Designing a nanobody against a Roadblock/LAMTOR2 domain

The target is a Roadblock/LAMTOR2 domain-containing protein from Gemmatimonadetes.

Target sequence: MRTGAFEDLLNQVMRFPGVRGALVVAIRDGLVVDGRVHVGVHGEAVAALAASLYRRACRATGAKRGQGRTLELDAEEGRILIAGKDDLALMAVLERRANAGQARLAVRRAAQKLGKTGRE

Starting nanobody, numbered sequentially along the chain: EVQLVESGGGLVQPGGSLRLSCAASGVTFSNYIMGWFRQAPGKGREFVATHSSISGTSRTNYADSVKGRFTISRDNAGNSVYLQMNSLRAEDTAVYYCLFLEFRDVEDLRGKLYWGQGTQVTVSS

Predicted starting complex, target first:
């Protein structure tokens, strides 16, 4: 049983300027599978909220079950990016000042690799 | 300039009813998700109910724990969303927050997220 199974992927996202947290989340229930967060980021609470909004947004826009989408939430305190792939999502918590456009591309690319890490 | 104002919370006995209102101003009602999350003491915010309108298609969604007891509705002429809460239980006790997710780019799912201040609902004997 190995913790940090998505280590390289999460580290890649965490190196992007302005990223305060990167998490792999099970979309159905919002549970954190693996993650890295800076001090002060409540990763499990943020992941649960973000997964719920992701599911609602996908349903509202008619996304097919399992269809990967990328949701960008611009909130007063910062931004959250959530990119789905099958049953998992890659989530990034960003500072207000981060370049959201470039971070979005990085998060989408990383999410496409969720299956490539050899996990099912 | 964007404001979400909740009202209708209060103290009620188990089995009772309350109707929450959320009035939104400063937002565009073209592509959006609007609704309610709630937060009990010591817990994170949990989904309750949403109404969405995206590209002319409207949808409603409910958490399993409230289906059949809560009904979300929107005033078609106004800027308000309502949550009718019937058969209230102690576990429904929470601060209820209005949420508005305004999609600025539906194709790429880019949205601005707004929260109201919350209204307290307390269900107690």
């Amino acid at each position: 049983m190995r913790t940090g199974a998505f280590e390289d992927l999460l580290n890649q996202v965490m190196r992007f300027p302005g990223v305060r947290g990167a998490l792999v989340v099970a979309i159905r229930d919002g549970l954190v599978v693996d993650g890295r967060v800076h001090v002060g980021v409540h990763g499990e609470a943020v992941a649960a909220l973000a997964a719920s909004l992701y599911r609602r947004a996908c349903r509202a826009t008619g996304a097919k079950r399992g269809q990967g989408r990328t949701l960008e939430l611009d909130a007063e305190e910062g931004r959250i990016l959530i990119a789905g792939k099958d049953d998992l999502a890659l989530m990034a918590v960003l500072e207000r000042r981060a370049n959201a456009g470039q971070a979005r591309l990085a998060v989408r690319r990383a999410a496409q690799k969720l299956g490539k890490t050899g996990r099912e | 300039e964007v404001q979400l104002v909740e009202s209708g919370g209060g103290l009620v006995q188990p089995g009772g009813s309350l109707r929450l209102s959320c009035a939104a101003s400063g937002v565009t009602f073209s592509n959006y998700i609007m609704g309610w999350f709630r937060q009990a003491p010591g817990k994170g915010r949990e989904f309750v109910a949403t109404h969405s309108s995206i590209s002319g298609t409207s949808r409603t969604n409910y958490a399993d724990s409230v289906k059949g007891r809560f009904t979300i509705s929107r005033d078609n002429a106004g800027n308000s969303v309502y949550l009718q809460m019937n058969s209230l239980r102690a576990e429904d006790t929470a601060v209820y927050y209005c949420l508005f997710l305004e999609f600025r780019d539906v194709e790429d799912l880019r949205g601005k997220l707004y929260w109201g201040q919350g209204t307290q609902v307390t269900v107690s004997s």

Every structure and outcome here is a computed prediction, and none is a lab measurement.

The first variant is R59V, in the binder's CDR2, where the original arginine hydrogen bonds to the backbone of a target residue that also happens to be R59. The variant's predicted grip is no tighter or looser than before, so the starting design remains the running best. Valine rests against target R59 without the hydrogen bond, which suggests that the bond is worth little.

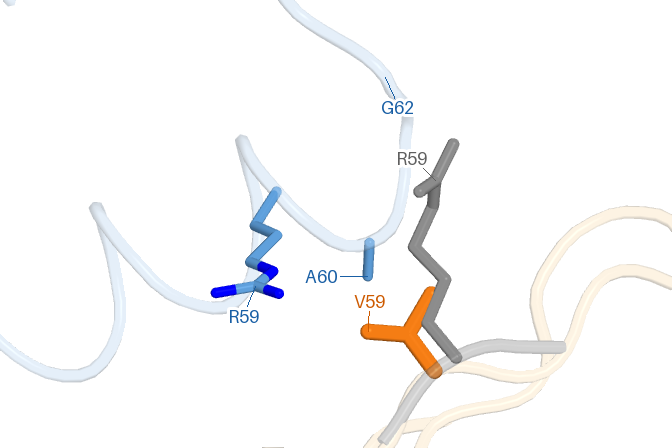
R59V beside target R59, A60 and G62, with the old side chain in gray, the new one in orange and the target's residues in blue. Each close-up shows one of several predicted models, with close polar atoms joined by dashes; the text goes by what most predictions agree on, which may be fewer bonds.

R59W exchanges the same backbone-bonding arginine for tryptophan. Carrying it, the modelled complex appears less stable than the running best. Tryptophan lies against target A60, while binder L113 loses touch with target A75. The bulky ring may nudge the binder out of its preferred seating.

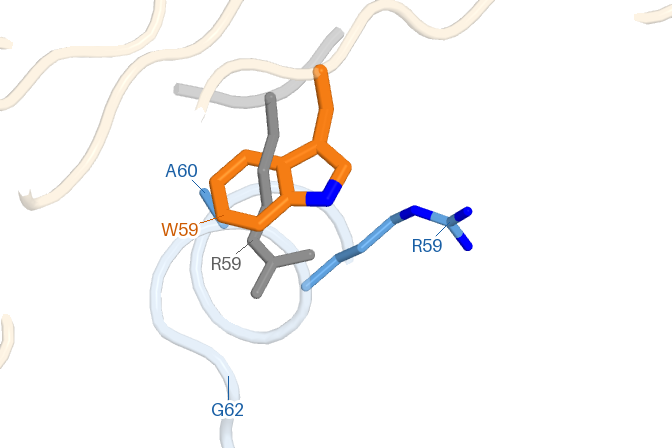
R59W with target R59, A60 and G62.

L109I+R110I changes CDR3. Binder L109 touches target T61, R69, T70 and L71 and pairs its backbone with target E72, while binder R110 forms a salt bridge with that glutamate and leans on target R104. Predicted affinity sinks far below the running best. I109 keeps the backbone bond but otherwise touches only target R69 and L71, and I110 hardly reaches the target. Either the lost salt bridge or the thinner packing could be responsible.

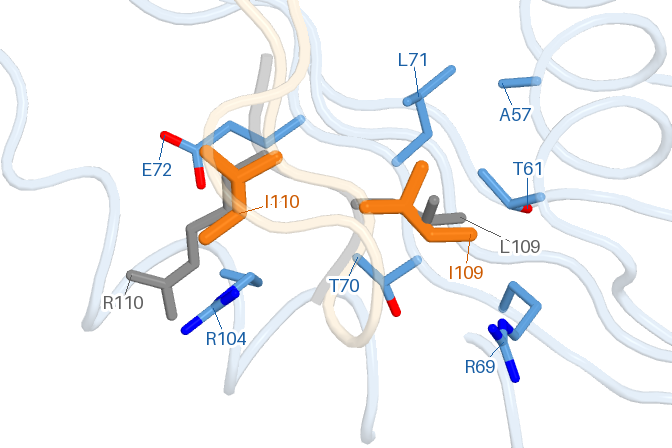
L109I+R110I with target T61, R69, L71, E72 and R104.

F103L+L113M alters two hydrophobic CDR3 residues. Binder F103 grazes target A57 and L71, and binder L113 sits against target L53 and A75 while its backbone bonds to target D74. Modeling suggests that the binder loses much of its affinity. The variant cannot be placed reliably on the target, so there are no contacts to explain the loss or divide it between the replacements.

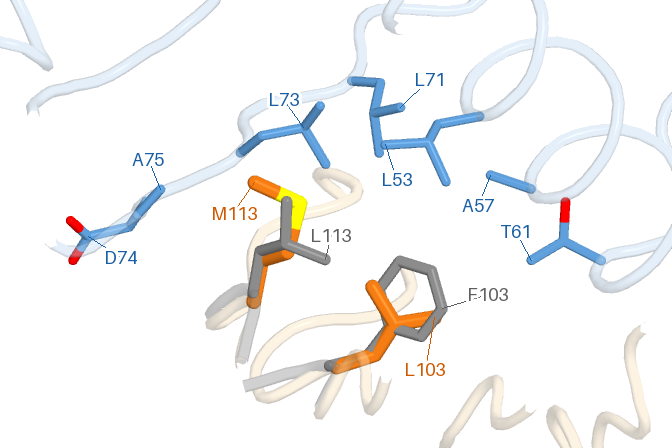
F103L+L113M laid onto the earlier design's pose, with target L53, A57, L71, D74 and A75.

Next comes I33L+D108G+L109I+G111A. Binder I33, in CDR1, touches R56, A57 and A60 on a target helix. In CDR3, D108 makes a backbone hydrogen bond to target R104, L109 lies between target T61 and the strand around L71, and G111 pairs its backbone with target E72 and D74. The predicted grip is about as tight as before, and the variant is set aside. L33 touches only target R56 and G108 loses its bond, but I109 and A111 preserve the backbone pairing. Binder F103 and V106 now reach target T61, perhaps compensating. Since L109I is tolerated here, R110I becomes the likelier cause of the earlier drop.

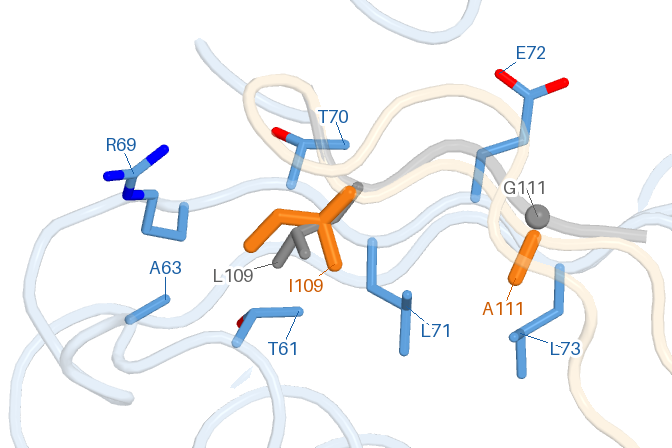
L109I and G111A with target T61, A63 and R69 through L73.

L109F+K112R puts an aromatic ring in place of that same leucine and replaces a CDR3 lysine that rests on target D74. Carrying both, the modelled complex appears more stable, and this becomes the running best. F109 keeps the leucine's contacts and adds target A57, C58 and A63, whereas R112 only brushes target D74. Fuller packing of the pocket between helix and strand is the likely gain, although neither replacement is tested alone.

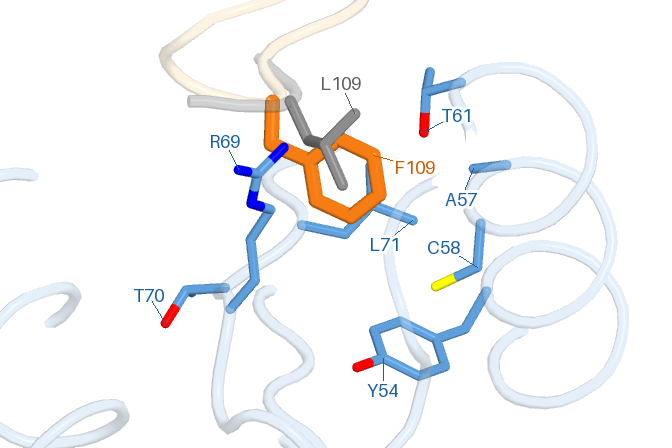
L109F with target Y54, A57, C58, T61 and R69 through L71.

I54F+F109Q replaces that phenylalanine along with a CDR2 isoleucine that touches target A60 and T61. The variant's affinity is expected to fall far below the running best. F54 touches the same two residues, but Q109 retains only its backbone bond and a contact with target R69. A polar amide probably makes a poor filling for this largely nonpolar pocket, though F54 may share the blame.

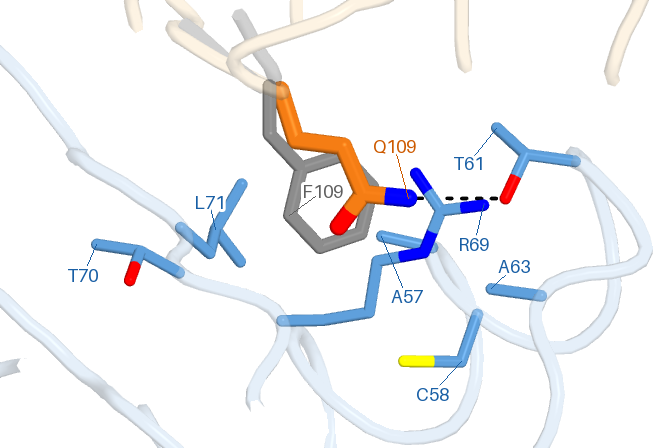
F109Q with target A57, C58, T61, A63 and R69 through L71.

S55Y changes a CDR2 serine that has no lasting contact with the target. Modeling suggests that the binder gains affinity, and the replacement joins the running best. The tyrosine makes no consistent contact either, so the interface contacts do not explain the gain.

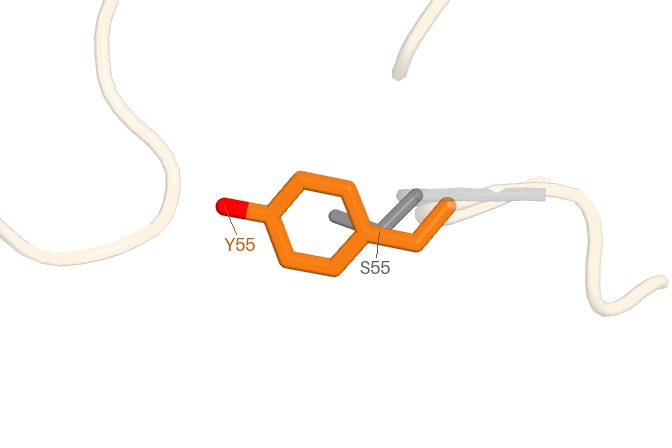
S55Y, with no target residue near enough to be drawn.

V106Y+R112K enlarges a CDR3 valine that now touches target T61 and makes a backbone hydrogen bond to target R69. It also restores lysine where binder R112 skims target D74. The predicted grip is far looser than before, and no dependable binding arrangement emerges. The starting design accommodates K112, so suspicion falls on the tyrosine, which may be too large to sit beside target T61.

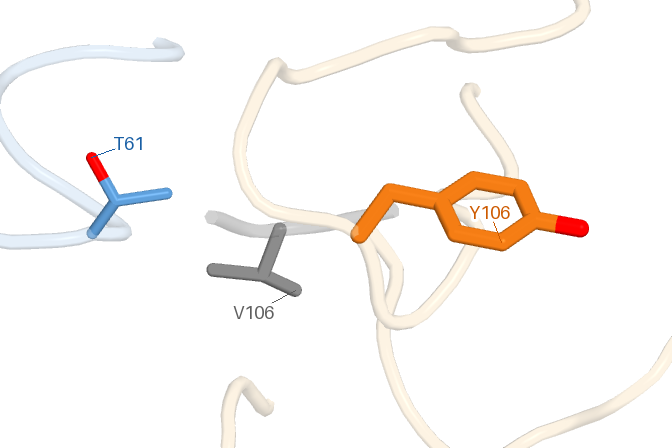
V106Y laid onto the earlier design's pose, with target T61.

In I54V+D108N+F109M+R112N, the outgoing binder residues are I54 on target A60 and T61, D108 with its backbone bond to target R104, F109 in the pocket, and R112 at the edge of target D74. With these replacements the modelled complex appears more stable than the running best, and all four are carried forward. V54 keeps both contacts, the two asparagines scarcely meet the target, and M109 reaches nearly everything the phenylalanine does. Elsewhere, binder R104 gains a salt bridge with target D74, and binder L113 meets target L73. Flexible methionine may fill the pocket while letting the loop settle, but the credit cannot be assigned to one replacement.

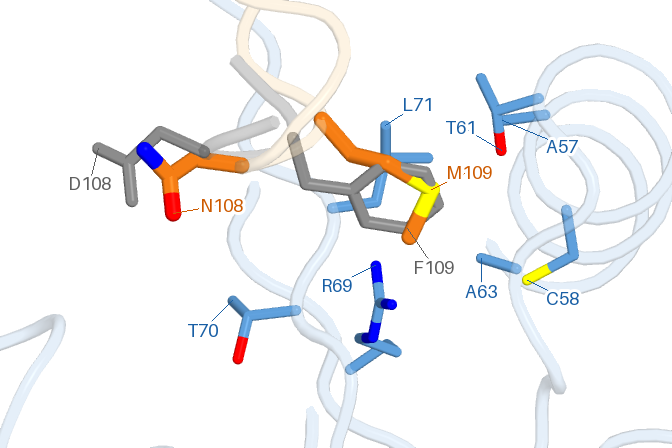
F109M and D108N with target A57, C58, T61, A63 and R69 through L71.

G111N gives a side chain to the binder glycine whose backbone pairs with target E72 and D74. Computed affinity drops far below the running best. N111 hydrogen bonds to the backbone of target E72, but the original pairing is gone. Binder R110 also loses its salt bridge, and binder M109 withdraws from target C58 and A63. Given that alanine is tolerated in an earlier variant, the likely problem is a lack of room for anything larger, with the disturbance spreading along the loop.

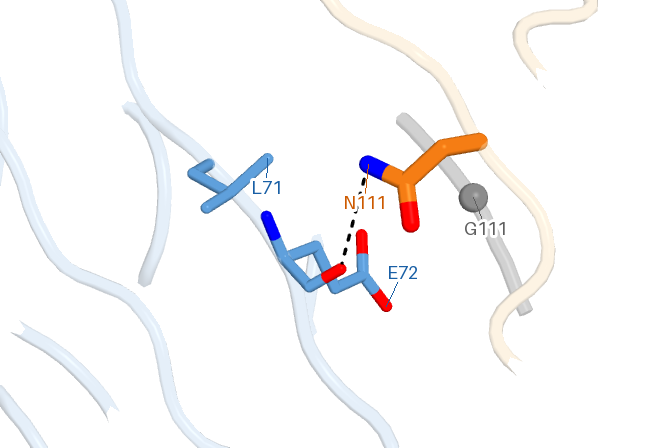
G111N with target L71 and E72.

R59G+L101I removes the binder arginine that touches and hydrogen bonds to target R59, and reshapes a CDR3 leucine lying on target L73. Modeling suggests that the binder retains its affinity, and the running best is unchanged. G59 has no regular partner, I101 still meets target L73, and binder L113 regains target A75. Once again the arginine looks dispensable, perhaps because repulsion from the target's arginine offsets its hydrogen bond.

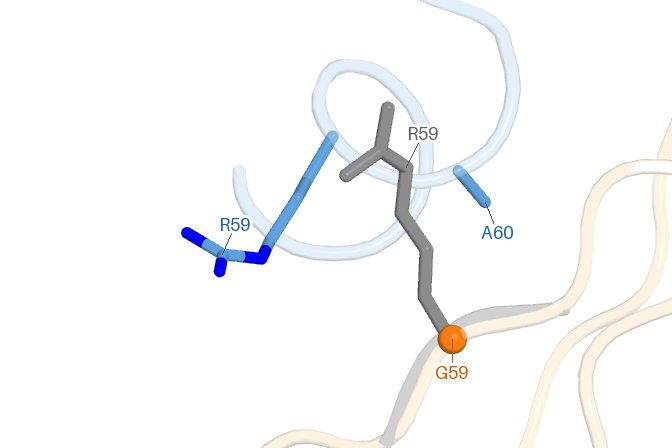
R59G with target R59 and A60.

R110F+G111D replaces both the arginine that bridges to target E72 and the glycine paired with the target strand. The variant's predicted grip is much looser, and its position on the target is uncertain. Plausibly the change in charge hurts: a positive partner for target E72 disappears, and an acid arrives in a tight spot beside the acidic E72 and D74.

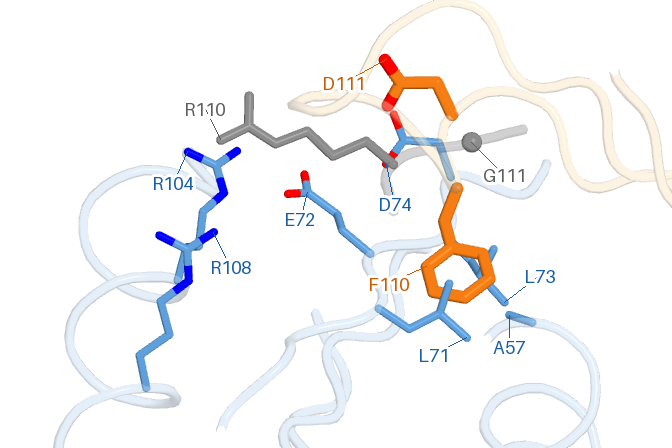
R110F+G111D laid onto the earlier design's pose, with target L71 through D74, R104 and R108.

R104Y replaces the binder's CDR3 arginine that forms a salt bridge with target D74. Carrying it, the modelled complex appears as stable as the running best, which keeps its arginine. Tyrosine hydrogen bonds to the same aspartate, while binder L113 slips off target L73. A neutral hydrogen bond donor seems able to stand in for the charge here.

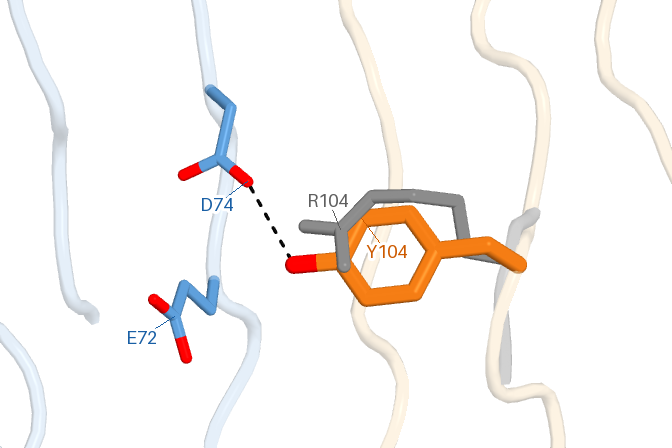
R104Y with target E72 and D74.

M109L+G111D returns the pocket-filling methionine to leucine and puts aspartate at the strand-pairing glycine. Affinity is predicted to sink far below the running best, with no trustworthy placement of the binder. Leucine is compatible with the starting interface and binder R110 is still present, so the aspartate is the main suspect.

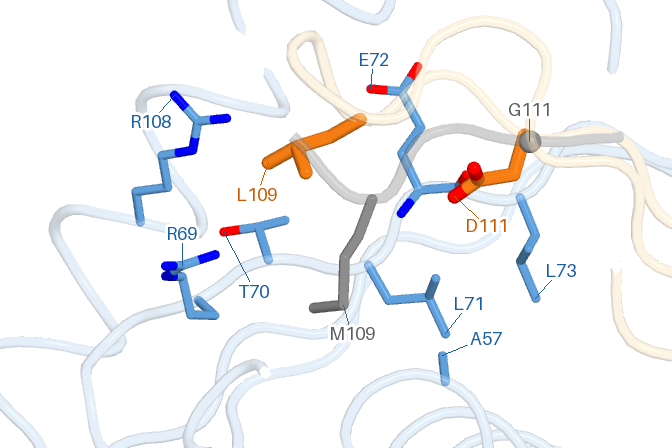
M109L+G111D laid onto the earlier design's pose, with target A57, R69 through L73 and R108.

F103D+R104I+R110K+G111L changes four CDR3 residues. F103 rests on target A57 and T61, R104 and R110 form salt bridges with target D74 and E72 respectively, and G111 pairs with the backbone of both. Modeling suggests a large loss of affinity and leaves the binding geometry unresolved. Leucine at binder position 111 would fit the crowding explanation, but an acid on a nonpolar patch or a missing salt bridge could also contribute.

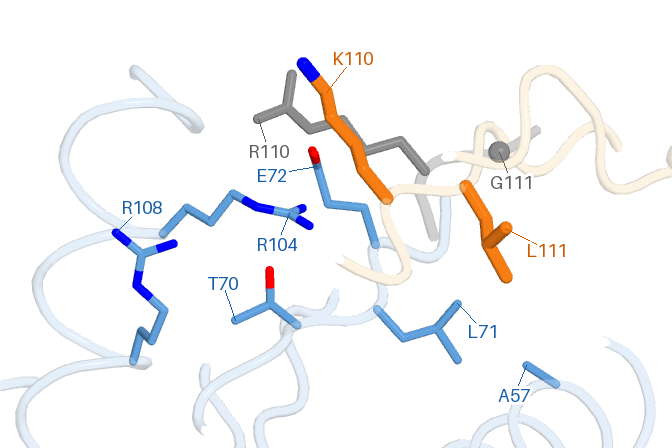
G111L and R110K with target A57, T70, L71, E72, R104 and R108.

F103V+R110E shrinks the binder phenylalanine on target A57 and T61 and reverses the charge of the arginine paired with target E72. The predicted grip is far looser than before, again without a reliable structure of the complex. Glutamate would probably repel target E72, and the nearby target R104 and R108 do not appear to rescue it. Reduced packing at binder position 103 may add to the cost.

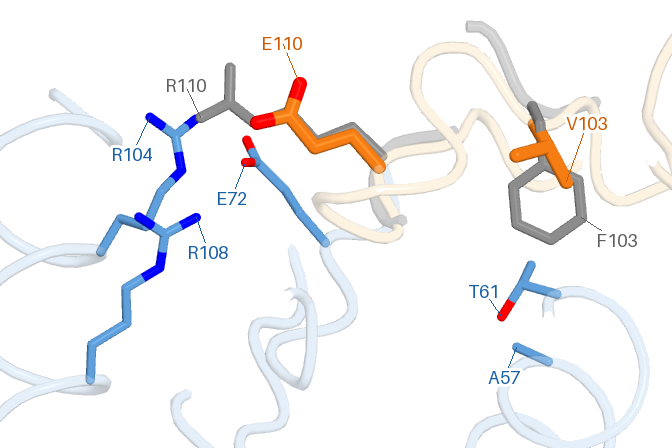
F103V+R110E with target A57, T61, E72, R104 and R108.

The best design overall is the one produced by I54V+D108N+F109M+R112N. Relative to the start it carries I54V+S55Y+D108N+L109M+K112N, and it is predicted to bind far better, with a confidently modelled interface.

Final sequence: EVQLVESGGGLVQPGGSLRLSCAASGVTFSNYIMGWFRQAPGKGREFVATHSSVYGTSRTNYADSVKGRFTISRDNAGNSVYLQMNSLRAEDTAVYYCLFLEFRDVENMRGNLYWGQGTQVTVSS

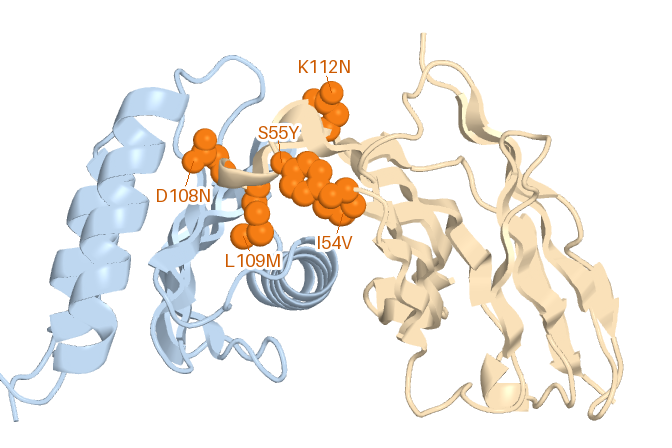
The whole final complex, with the target in pale blue, the binder in pale orange and the side chains that differ from the start as orange spheres.

Against this target, the predictions favor a CDR3 that runs along the target strand, with binder positions 109, 111 and 113 pairing their backbones with target E72 and D74. Binder position 109 does best with a large hydrophobic side chain, methionine or phenylalanine, reaching toward target A57, C58 and A63. Position 111 needs to stay tiny, glycine or perhaps alanine. Arginine is favored at 110, opposite target E72: every variant that replaces it fares much worse, although each also carries other replacements. At binder position 104, either arginine or tyrosine can serve target D74.

Around that core, the favored design covers the target helix with binder I33, V54, F103 and V106 and the framework aromatics F37, F47 and W115, while binder L101 and L113 cover target L73. Tyrosine is favored at binder position 55 for reasons the contacts do not reveal, and position 59 accepts small residues as readily as arginine. The predictions argue against tryptophan at 59 and against asparagine or similarly large residues at 111. On the less direct evidence of combined replacements, they also discourage a polar residue at 109, a bulky ring at 106, giving up the phenylalanine at 103, and acidic side chains facing target E72 and D74.